Designing a minibinder for a small zinc finger protein

The target is a small CPxCG-related zinc finger protein from Desulfovibrionales, or possibly one domain of it.

Target sequence: MTKEFTVSATCPECGHRTEAHHTKEAMQEAFGNDATIKILCAHCQASFEQPVGLACAEWDEYCHEISLPADV

Starting binder, 94 residues: SKIFRKSVLLFAQIAKKALERTNLSEIEKARTLQDMFKAFKKMHEENIDEVEEIVKNITKASILRFLEILMKYAKEIGERAYEVLKNYYDDLAQ

Folding the sequences together gives this model.
């Protein structure tokens, strides 16, 4: 059974929390291309984009390819 | 591109840190993030070479420079996005 990862975000139009499930392959495709993900709100049908790292709680290490200095 | 991807990831980390410093509601954070992202896209389009230099060597100084440029674009797009970024910038610059 293929592991799925949950991507969640708050809709900027209505505030509804949207969850989507992605396979590892789908997340790698999105991360490998633009590091952005397009989200469709389940409640109001608004479409919005945001960086994968802000939408991808379960893949923090994958979404944190960039390392920040400790004092930032 | 590889440079754009890395700059988006850097933006995501900076935006996360800036928004975490606020007491904004979740919908306010989501709206503010959209304005920040809009500002970032315009910043990147107009400052490709400088953004590339920042991404190649991420230091506190280069992050402050990233914030300075981003704040310039955010000021044109939304007051809250600008204020949240400026608050983070001011804290780092101490």
């Amino acid at each position: 059974m293929t592991k799925e990862f949950t991507v969640s975000a708050t809709c900027p139009e209505c505030g509804h929390r949207t969850e989507a499930h992605h396979t590892k392959e789908a997340m790698q495709e999105a991360f490998g291309n633009d590091a952005t993900i397009k989200i469709l709100c389940a409640h109001c049908q608004a479409s919005f984009e945001q960086p994968v790292g802000l939408a991808c709680a379960e893949w923090d290490e994958y979404c944190h390819e960039i390392s920040l200095p400790a004092d930032v | 591109s590889k440079i754009f991807r890395k700059s988006v990831l850097l933006f995501a980390q900076i935006a996360k840190k800036a928004l975490e410093r606020t007491n904004l509601s979740e919908i306010e954070k989501a709206r503010t993030l959209q304005d920040m992202f809009k500002a970032f896209k315009k910043m990147h389009e107009e400052n490709i070479d400088e953004v590339e230099e920042i991404v190649k060597n991420i230091t506190k100084a280069s992050i402050l420079r990233f914030l300075e440029i981003l704040m310039k674009y955010a000021k044109e797009i939304g007051e809250r996005a600008y204020e949240v970024l400026k608050n983070y910038y001011d804290d780092l610059a101490q």

The target's site includes a stretch from T10 to G15, a patch around A35, a segment from E49 to L54, and a tail running from about D60 to V72. All structures and binding outcomes here are predictions, with no experimental measurements behind them.

Each step mutates the incumbent, the best design so far, and mutations are kept only if the variant outperforms it. Mutated positions belong to the binder, and the residues they touch belong to the target.

1. Q: In R5Q/A30N, the original R5 on helix 1 forms a salt bridge with E65, and A30 on helix 2 rests on T10 and P12. Is the variant predicted to bind more strongly than the starting design?

A: No, more weakly. Q5 lies against F31 and has no charge to offer E65. N30 hydrogen-bonds to the T10 backbone, but binder V8, L9 and A12 each lose a contact. The new bond probably cannot repay these losses.

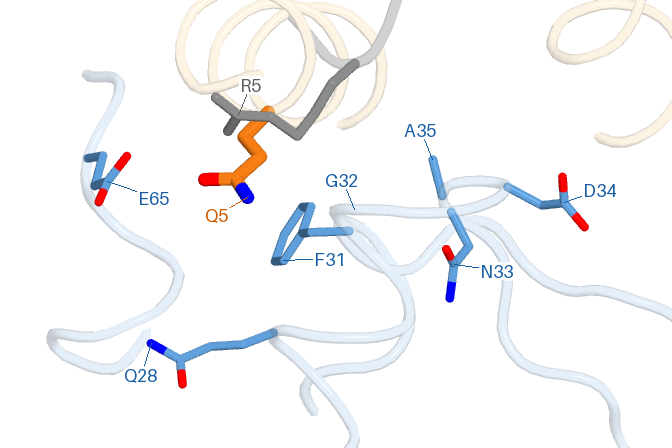
R5Q near target F31 and E65, with the old side chain gray, the new one orange and target residues blue. Dashes in these pictures mark polar contacts in a single prediction; some don't hold up in repeat predictions, and the text doesn't count them.

2. Q: L9F/K17R alters helix 1, where L9 touches A35, E65 and I66, while K17 meets L68 and V72 and hydrogen-bonds to the latter's backbone. Is this a predicted improvement or regression?

A: An improvement, and it becomes the incumbent. F9 settles against D60 and I66, while R17 only grazes L68 and V72. Since position 17 loses contact, the larger aromatic surface of F9 is the likelier benefit, though neither mutation is tested alone.

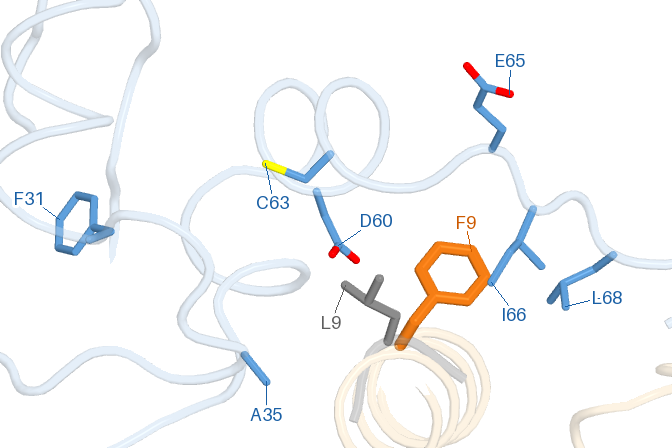
L9F with target A35, D60, E65 and I66.

3. Q: F4K/K60R replaces F4, which skims A35 from helix 1, and K60, which leans on V72 from helix 4. Is a colleague right to expect poorer binding?

A: No, predicted binding is comparable, so the incumbent stays. K4 forms a salt bridge with D34, and R60 forms one with D71 and bonds to its backbone. Charge pairs at the rim may gain little because water already satisfies those groups.

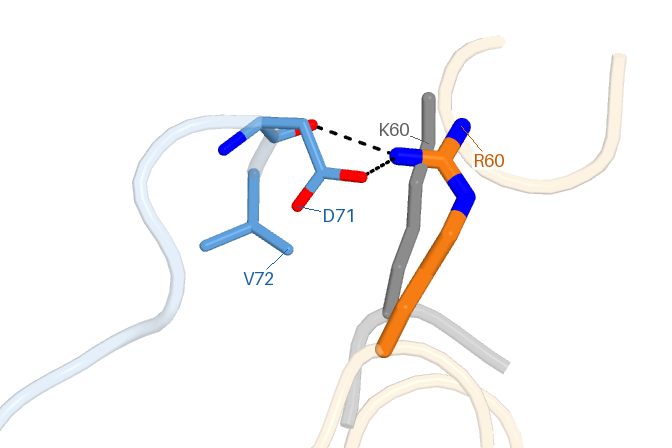
K60R with target D71 and V72.

4. Q: A30L/K60S changes the alanine against T10 and P12 and the lysine against V72. Does it weaken or strengthen the modelled grip?

A: It weakens it greatly. No reliable bound arrangement emerges, so there are no contacts to explain the result. Leucine may crowd a space suited to alanine, and serine may be too short to reach V72.

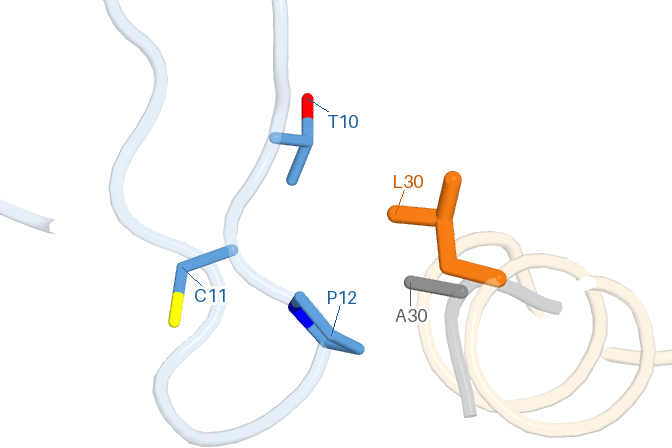
A30L with target T10, C11 and P12.

5. Q: R17L/K60R replaces R17, only loosely in touch with L68 and V72, and again the lysine on V72. Is the variant a stronger predicted binder?

A: No, it is equivalent, and is not kept. L17 remains as peripheral as arginine, and R60 again pairs with D71. That salt bridge has now appeared twice without a net gain, suggesting it adds little.

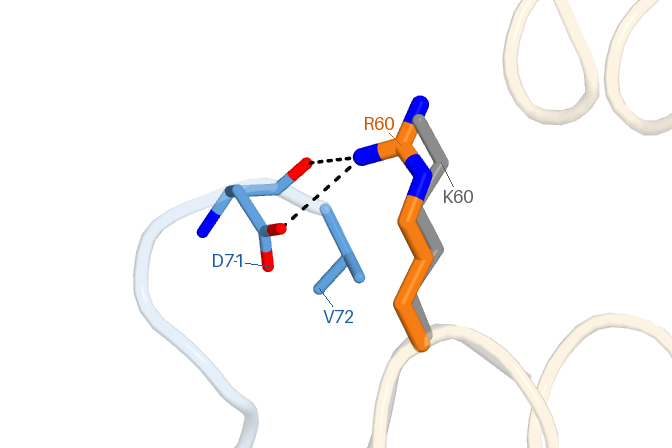
K60R beside D71 and V72 of the target's tail.

6. Q: For R5N/A30D, the incumbent's R5 lies along N33 and A35, and A30 sits on T10 and P12. Do the predictions show an improvement or a regression?

A: A large regression. The binder's placement becomes too uncertain to read contacts from. Aspartate might suffer from burying its charge against P12, and asparagine lacks arginine's reach, but their effects cannot be separated.

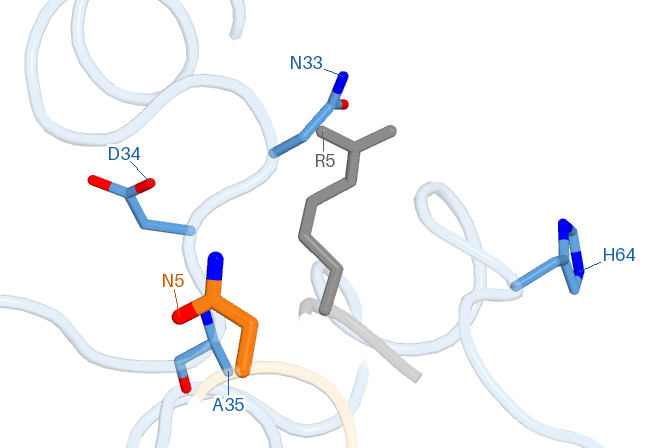
R5N with target N33, D34 and A35.

7. Q: F11T/E26M exchanges F11, which covers P51 from helix 1, and E26, which brushes T10 from helix 2. Would a colleague be correct to predict poorer binding?

A: Yes, the variant is predicted to bind less well. M26 reaches the target's T10 and R17, but T11 holds no lasting contact, and binder F37 slips off E49 and Q50. Aromatic rings stack well on proline, so uncovering P51 plausibly outweighs the peripheral gain.

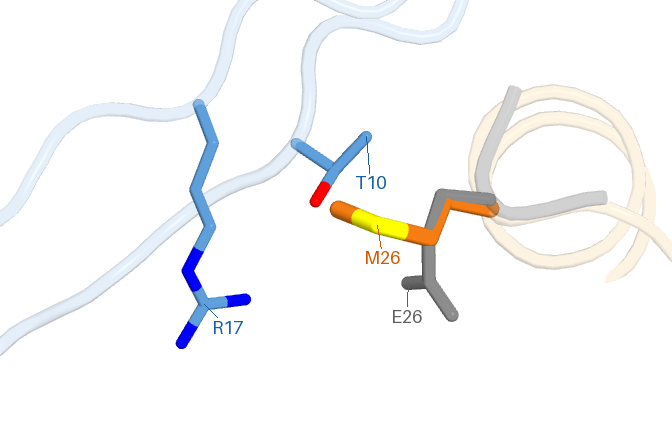
E26M with target T10 and R17.

8. Q: R17W/A30I replaces the arginine skimming L68 and V72 and the alanine on T10 and P12. Is the grip expected to weaken or strengthen?

A: The modelled grip weakens. W17 does engage L68 and V72, and I30 keeps alanine's partners, while binder I27 shifts from C14 toward P12. The contacts give no clear cause, though a branched side chain at 30 may nudge helix 2 out of position.

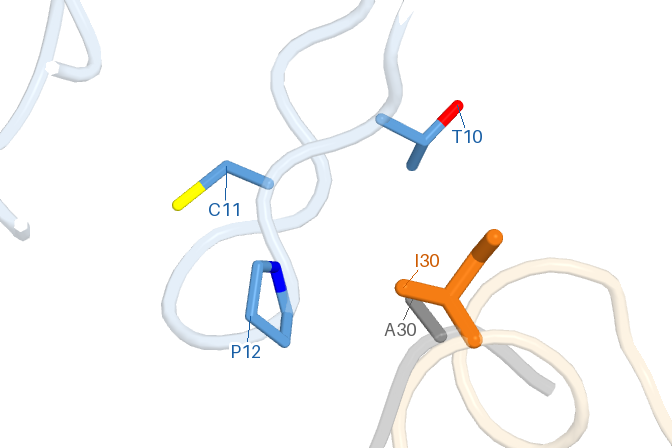
A30I with target T10, C11 and P12.

9. Q: In R5L/L33M, the outgoing R5 touches N33 and A35, and L33 on helix 2 touches L54. Is the variant predicted to be stronger than the incumbent?

A: No, weaker. L5 meets D34 and A35, and M33 spreads over Q50, P51 and L54. Broader contact evidently need not help; one possible cost is putting a greasy leucine in place of a positive charge beside acidic D34.

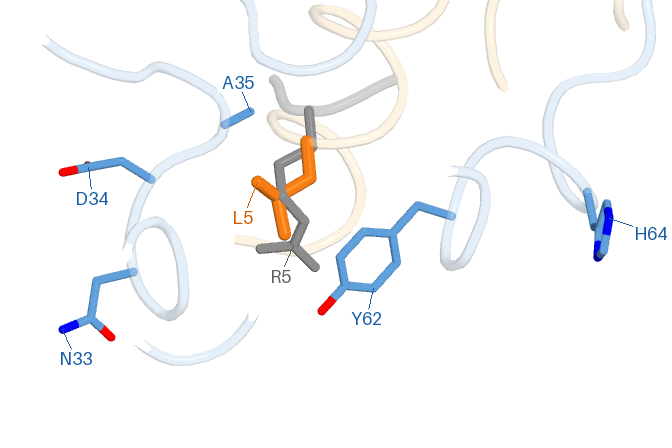
R5L with target N33, D34 and A35.

10. Q: I27R/I58A replaces I27, on helix 2 against C14 and G15, and I58, in a loop against I66. In predicted binding, is this an improvement or a regression?

A: A large improvement, giving a new incumbent. R27 hydrogen-bonds to the E13 backbone and still touches G15, while A58 stays on I66. Binder R5 and K6 gain backbone bonds to D34 and E65, and R5 again pairs with E65. Arginine may suit the exposed loop's carbonyls, and alanine may let the target's tail settle differently; the credit belongs to the pair.

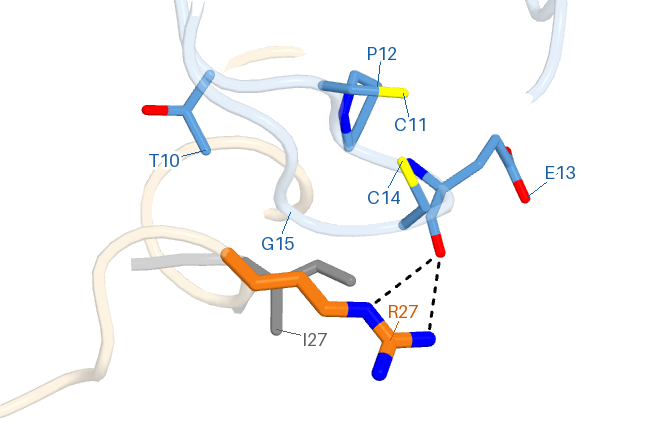
I27R with target E13, C14 and G15.

11. Q: R31F/Q34M changes two helix 2 residues resting on P12, with Q34 also bonded to the E49 backbone. Is a colleague justified in expecting poorer binding?

A: Yes, predicted binding is far poorer. F31 hardly reaches P12, and M34 keeps that contact but cannot donate the hydrogen bond. Binder R5 and K6 also lose contacts with E65. Glutamine's amide probably helps align helix 2.

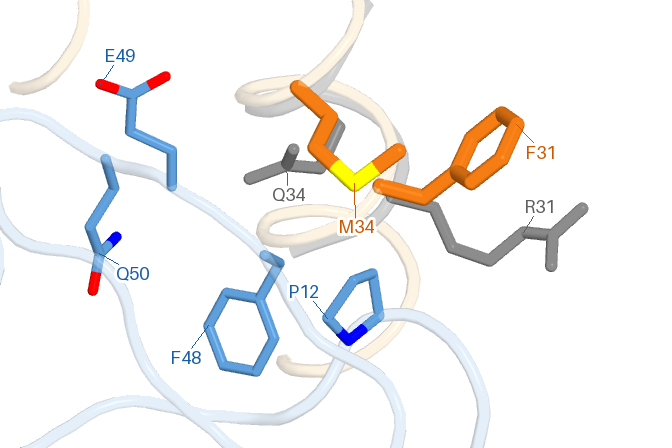
Q34M and R31F with target P12 and E49.

12. Q: F9L/A58P replaces F9, now nestled among V52, G53, D60, C63 and E65, and A58, which touches I66. What happens to the modelled grip?

A: It weakens sharply. L9 reaches only C63, H64 and E65; P58 stays on I66, but binder K6 loses its backbone bond. Leucine seems to underfill the pocket, consistent with step 2, though proline may also distort the binder's loop.

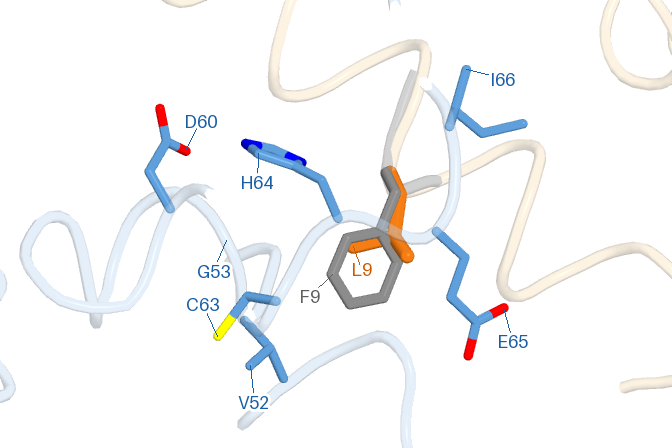
F9L with target V52, G53, D60, C63 and E65.

13. Q: L10H/T59I changes L10, on helix 1 against I66, and T59, a loop residue grazing P69. Does the prediction make this a stronger binder?

A: No, a much weaker one. H10 touches L68 instead, I59 remains marginal, and binder R5 loses its bonds to D34 and E65. Polar histidine is probably a poorer partner than leucine for this hydrophobic stretch.

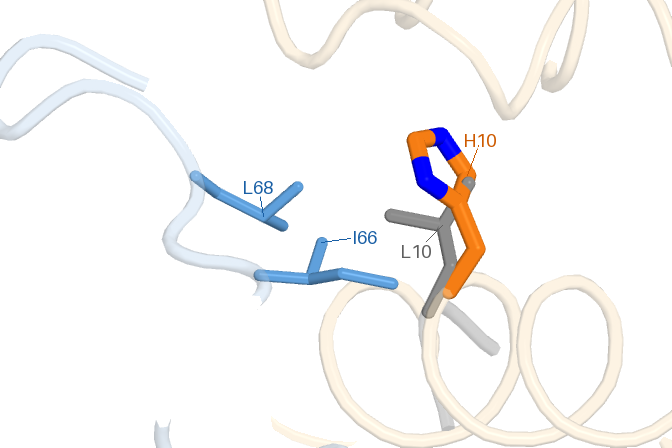
L10H with target I66 and L68.

14. Q: I14Y/V55L enlarges I14 on helix 1 and reshapes V55 on helix 3, which lightly touch L68 and I66 respectively. Is the computed result an improvement or a regression?

A: A large regression. Y14 reaches L68 and V72, and L55 still only brushes I66. Binder K2 and K6 form salt bridges with E65, but R5's bridge and K6's backbone bond disappear. The added bulk may displace the target's tail.

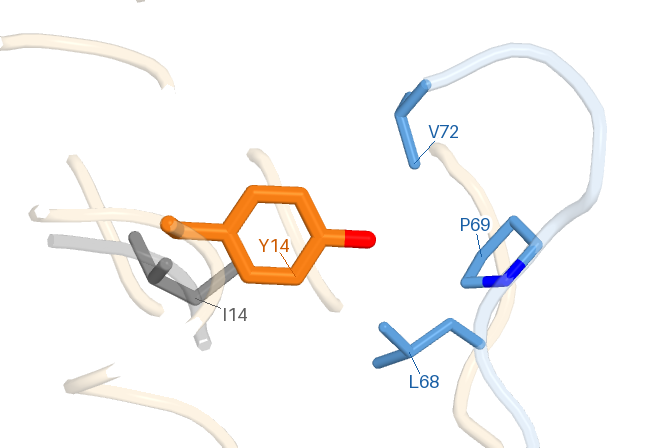
I14Y with target L68, P69 and V72.

15. Q: K6E/L92N replaces K6, which bonds from helix 1 to the E65 backbone, and L92, on helix 5 against V72. Should a colleague expect poorer binding?

A: Yes, the predicted drop is large. E6 touches I66 without that bond, and binder R5 loses its bond to D34. Glutamate likely repels E65, while N92, though still on V72, offers it a less suitable polar surface.

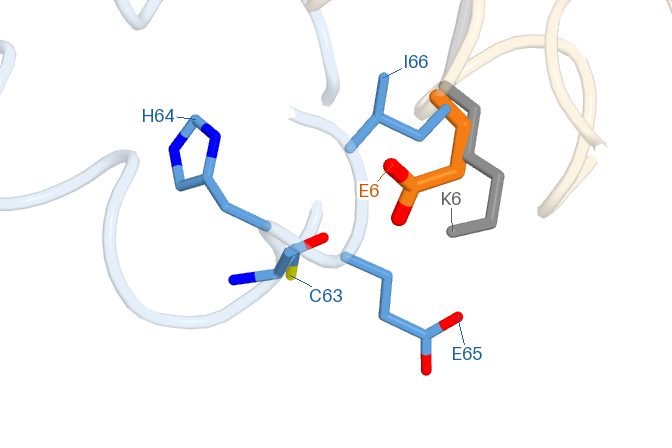
K6E with target E65 and I66.

16. Q: R5K/R31M replaces R5, which ties the D34 backbone to the E65 side chain, and R31, which lies on P12. Is the grip predicted to weaken or strengthen?

A: To weaken, by a wide margin. K5 turns toward N33 and A35, M31 stays on P12, and binder K6 and F9 lose contacts with E65. Charge alone may not replace arginine's branched hydrogen-bonding group, although R31M could share the blame.

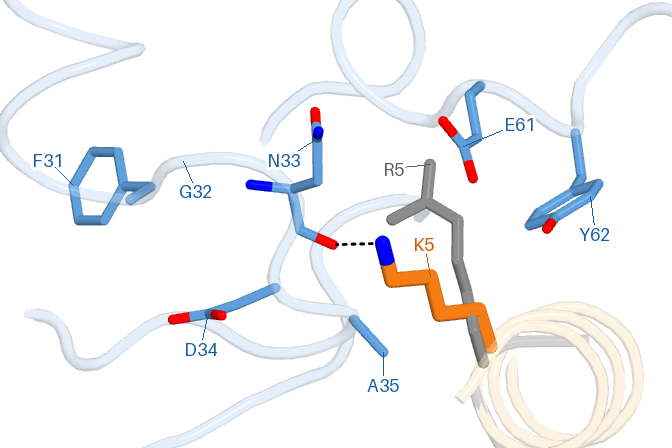
R5K with target N33, D34 and A35.

The best design is the one from step 10, carrying L9F/K17R/I27R/I58A. It has a confidently modelled interface and is predicted to bind far better than the start.

Final binder: SKIFRKSVFLFAQIAKRALERTNLSEREKARTLQDMFKAFKKMHEENIDEVEEIVKNATKASILRFLEILMKYAKEIGERAYEVLKNYYDDLAQ

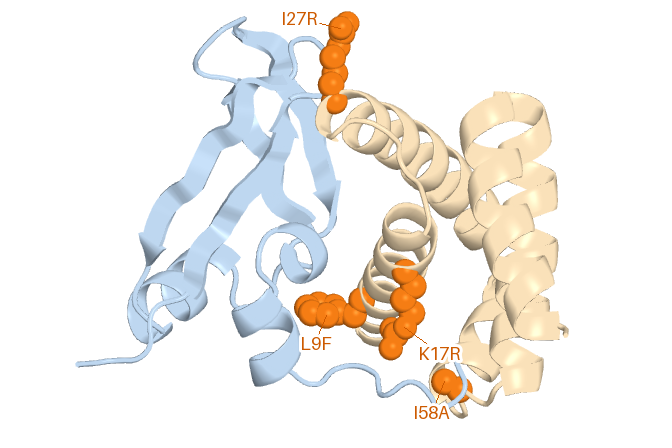
The whole final complex, with the target pale blue, the binder pale orange and side chains that differ from the start as orange spheres.

The predictions favor a hydrophobic center on the binder's first two helices: phenylalanine at 9 in the pocket by G53 and C63, aromatic F11 and F37 on P51, and leucine at 10 against I66. Around it they favor hydrogen-bond donors facing the target's backbone: R5 to D34, K6 to E65, R27 to E13 and Q34 to E49, with R5 also pairing with E65's charge. Small side chains appear to suit positions 30 and 58, and every variant replacing R5, A30 or R31 fares worse.

Since mutations come in pairs, these preferences are inferences. The predictions argue against bulk at 14 or 30, negative charge at 6, and polar replacements at 10, 11 or 92, and they show little reward for extra salt bridges from positions 4 and 60.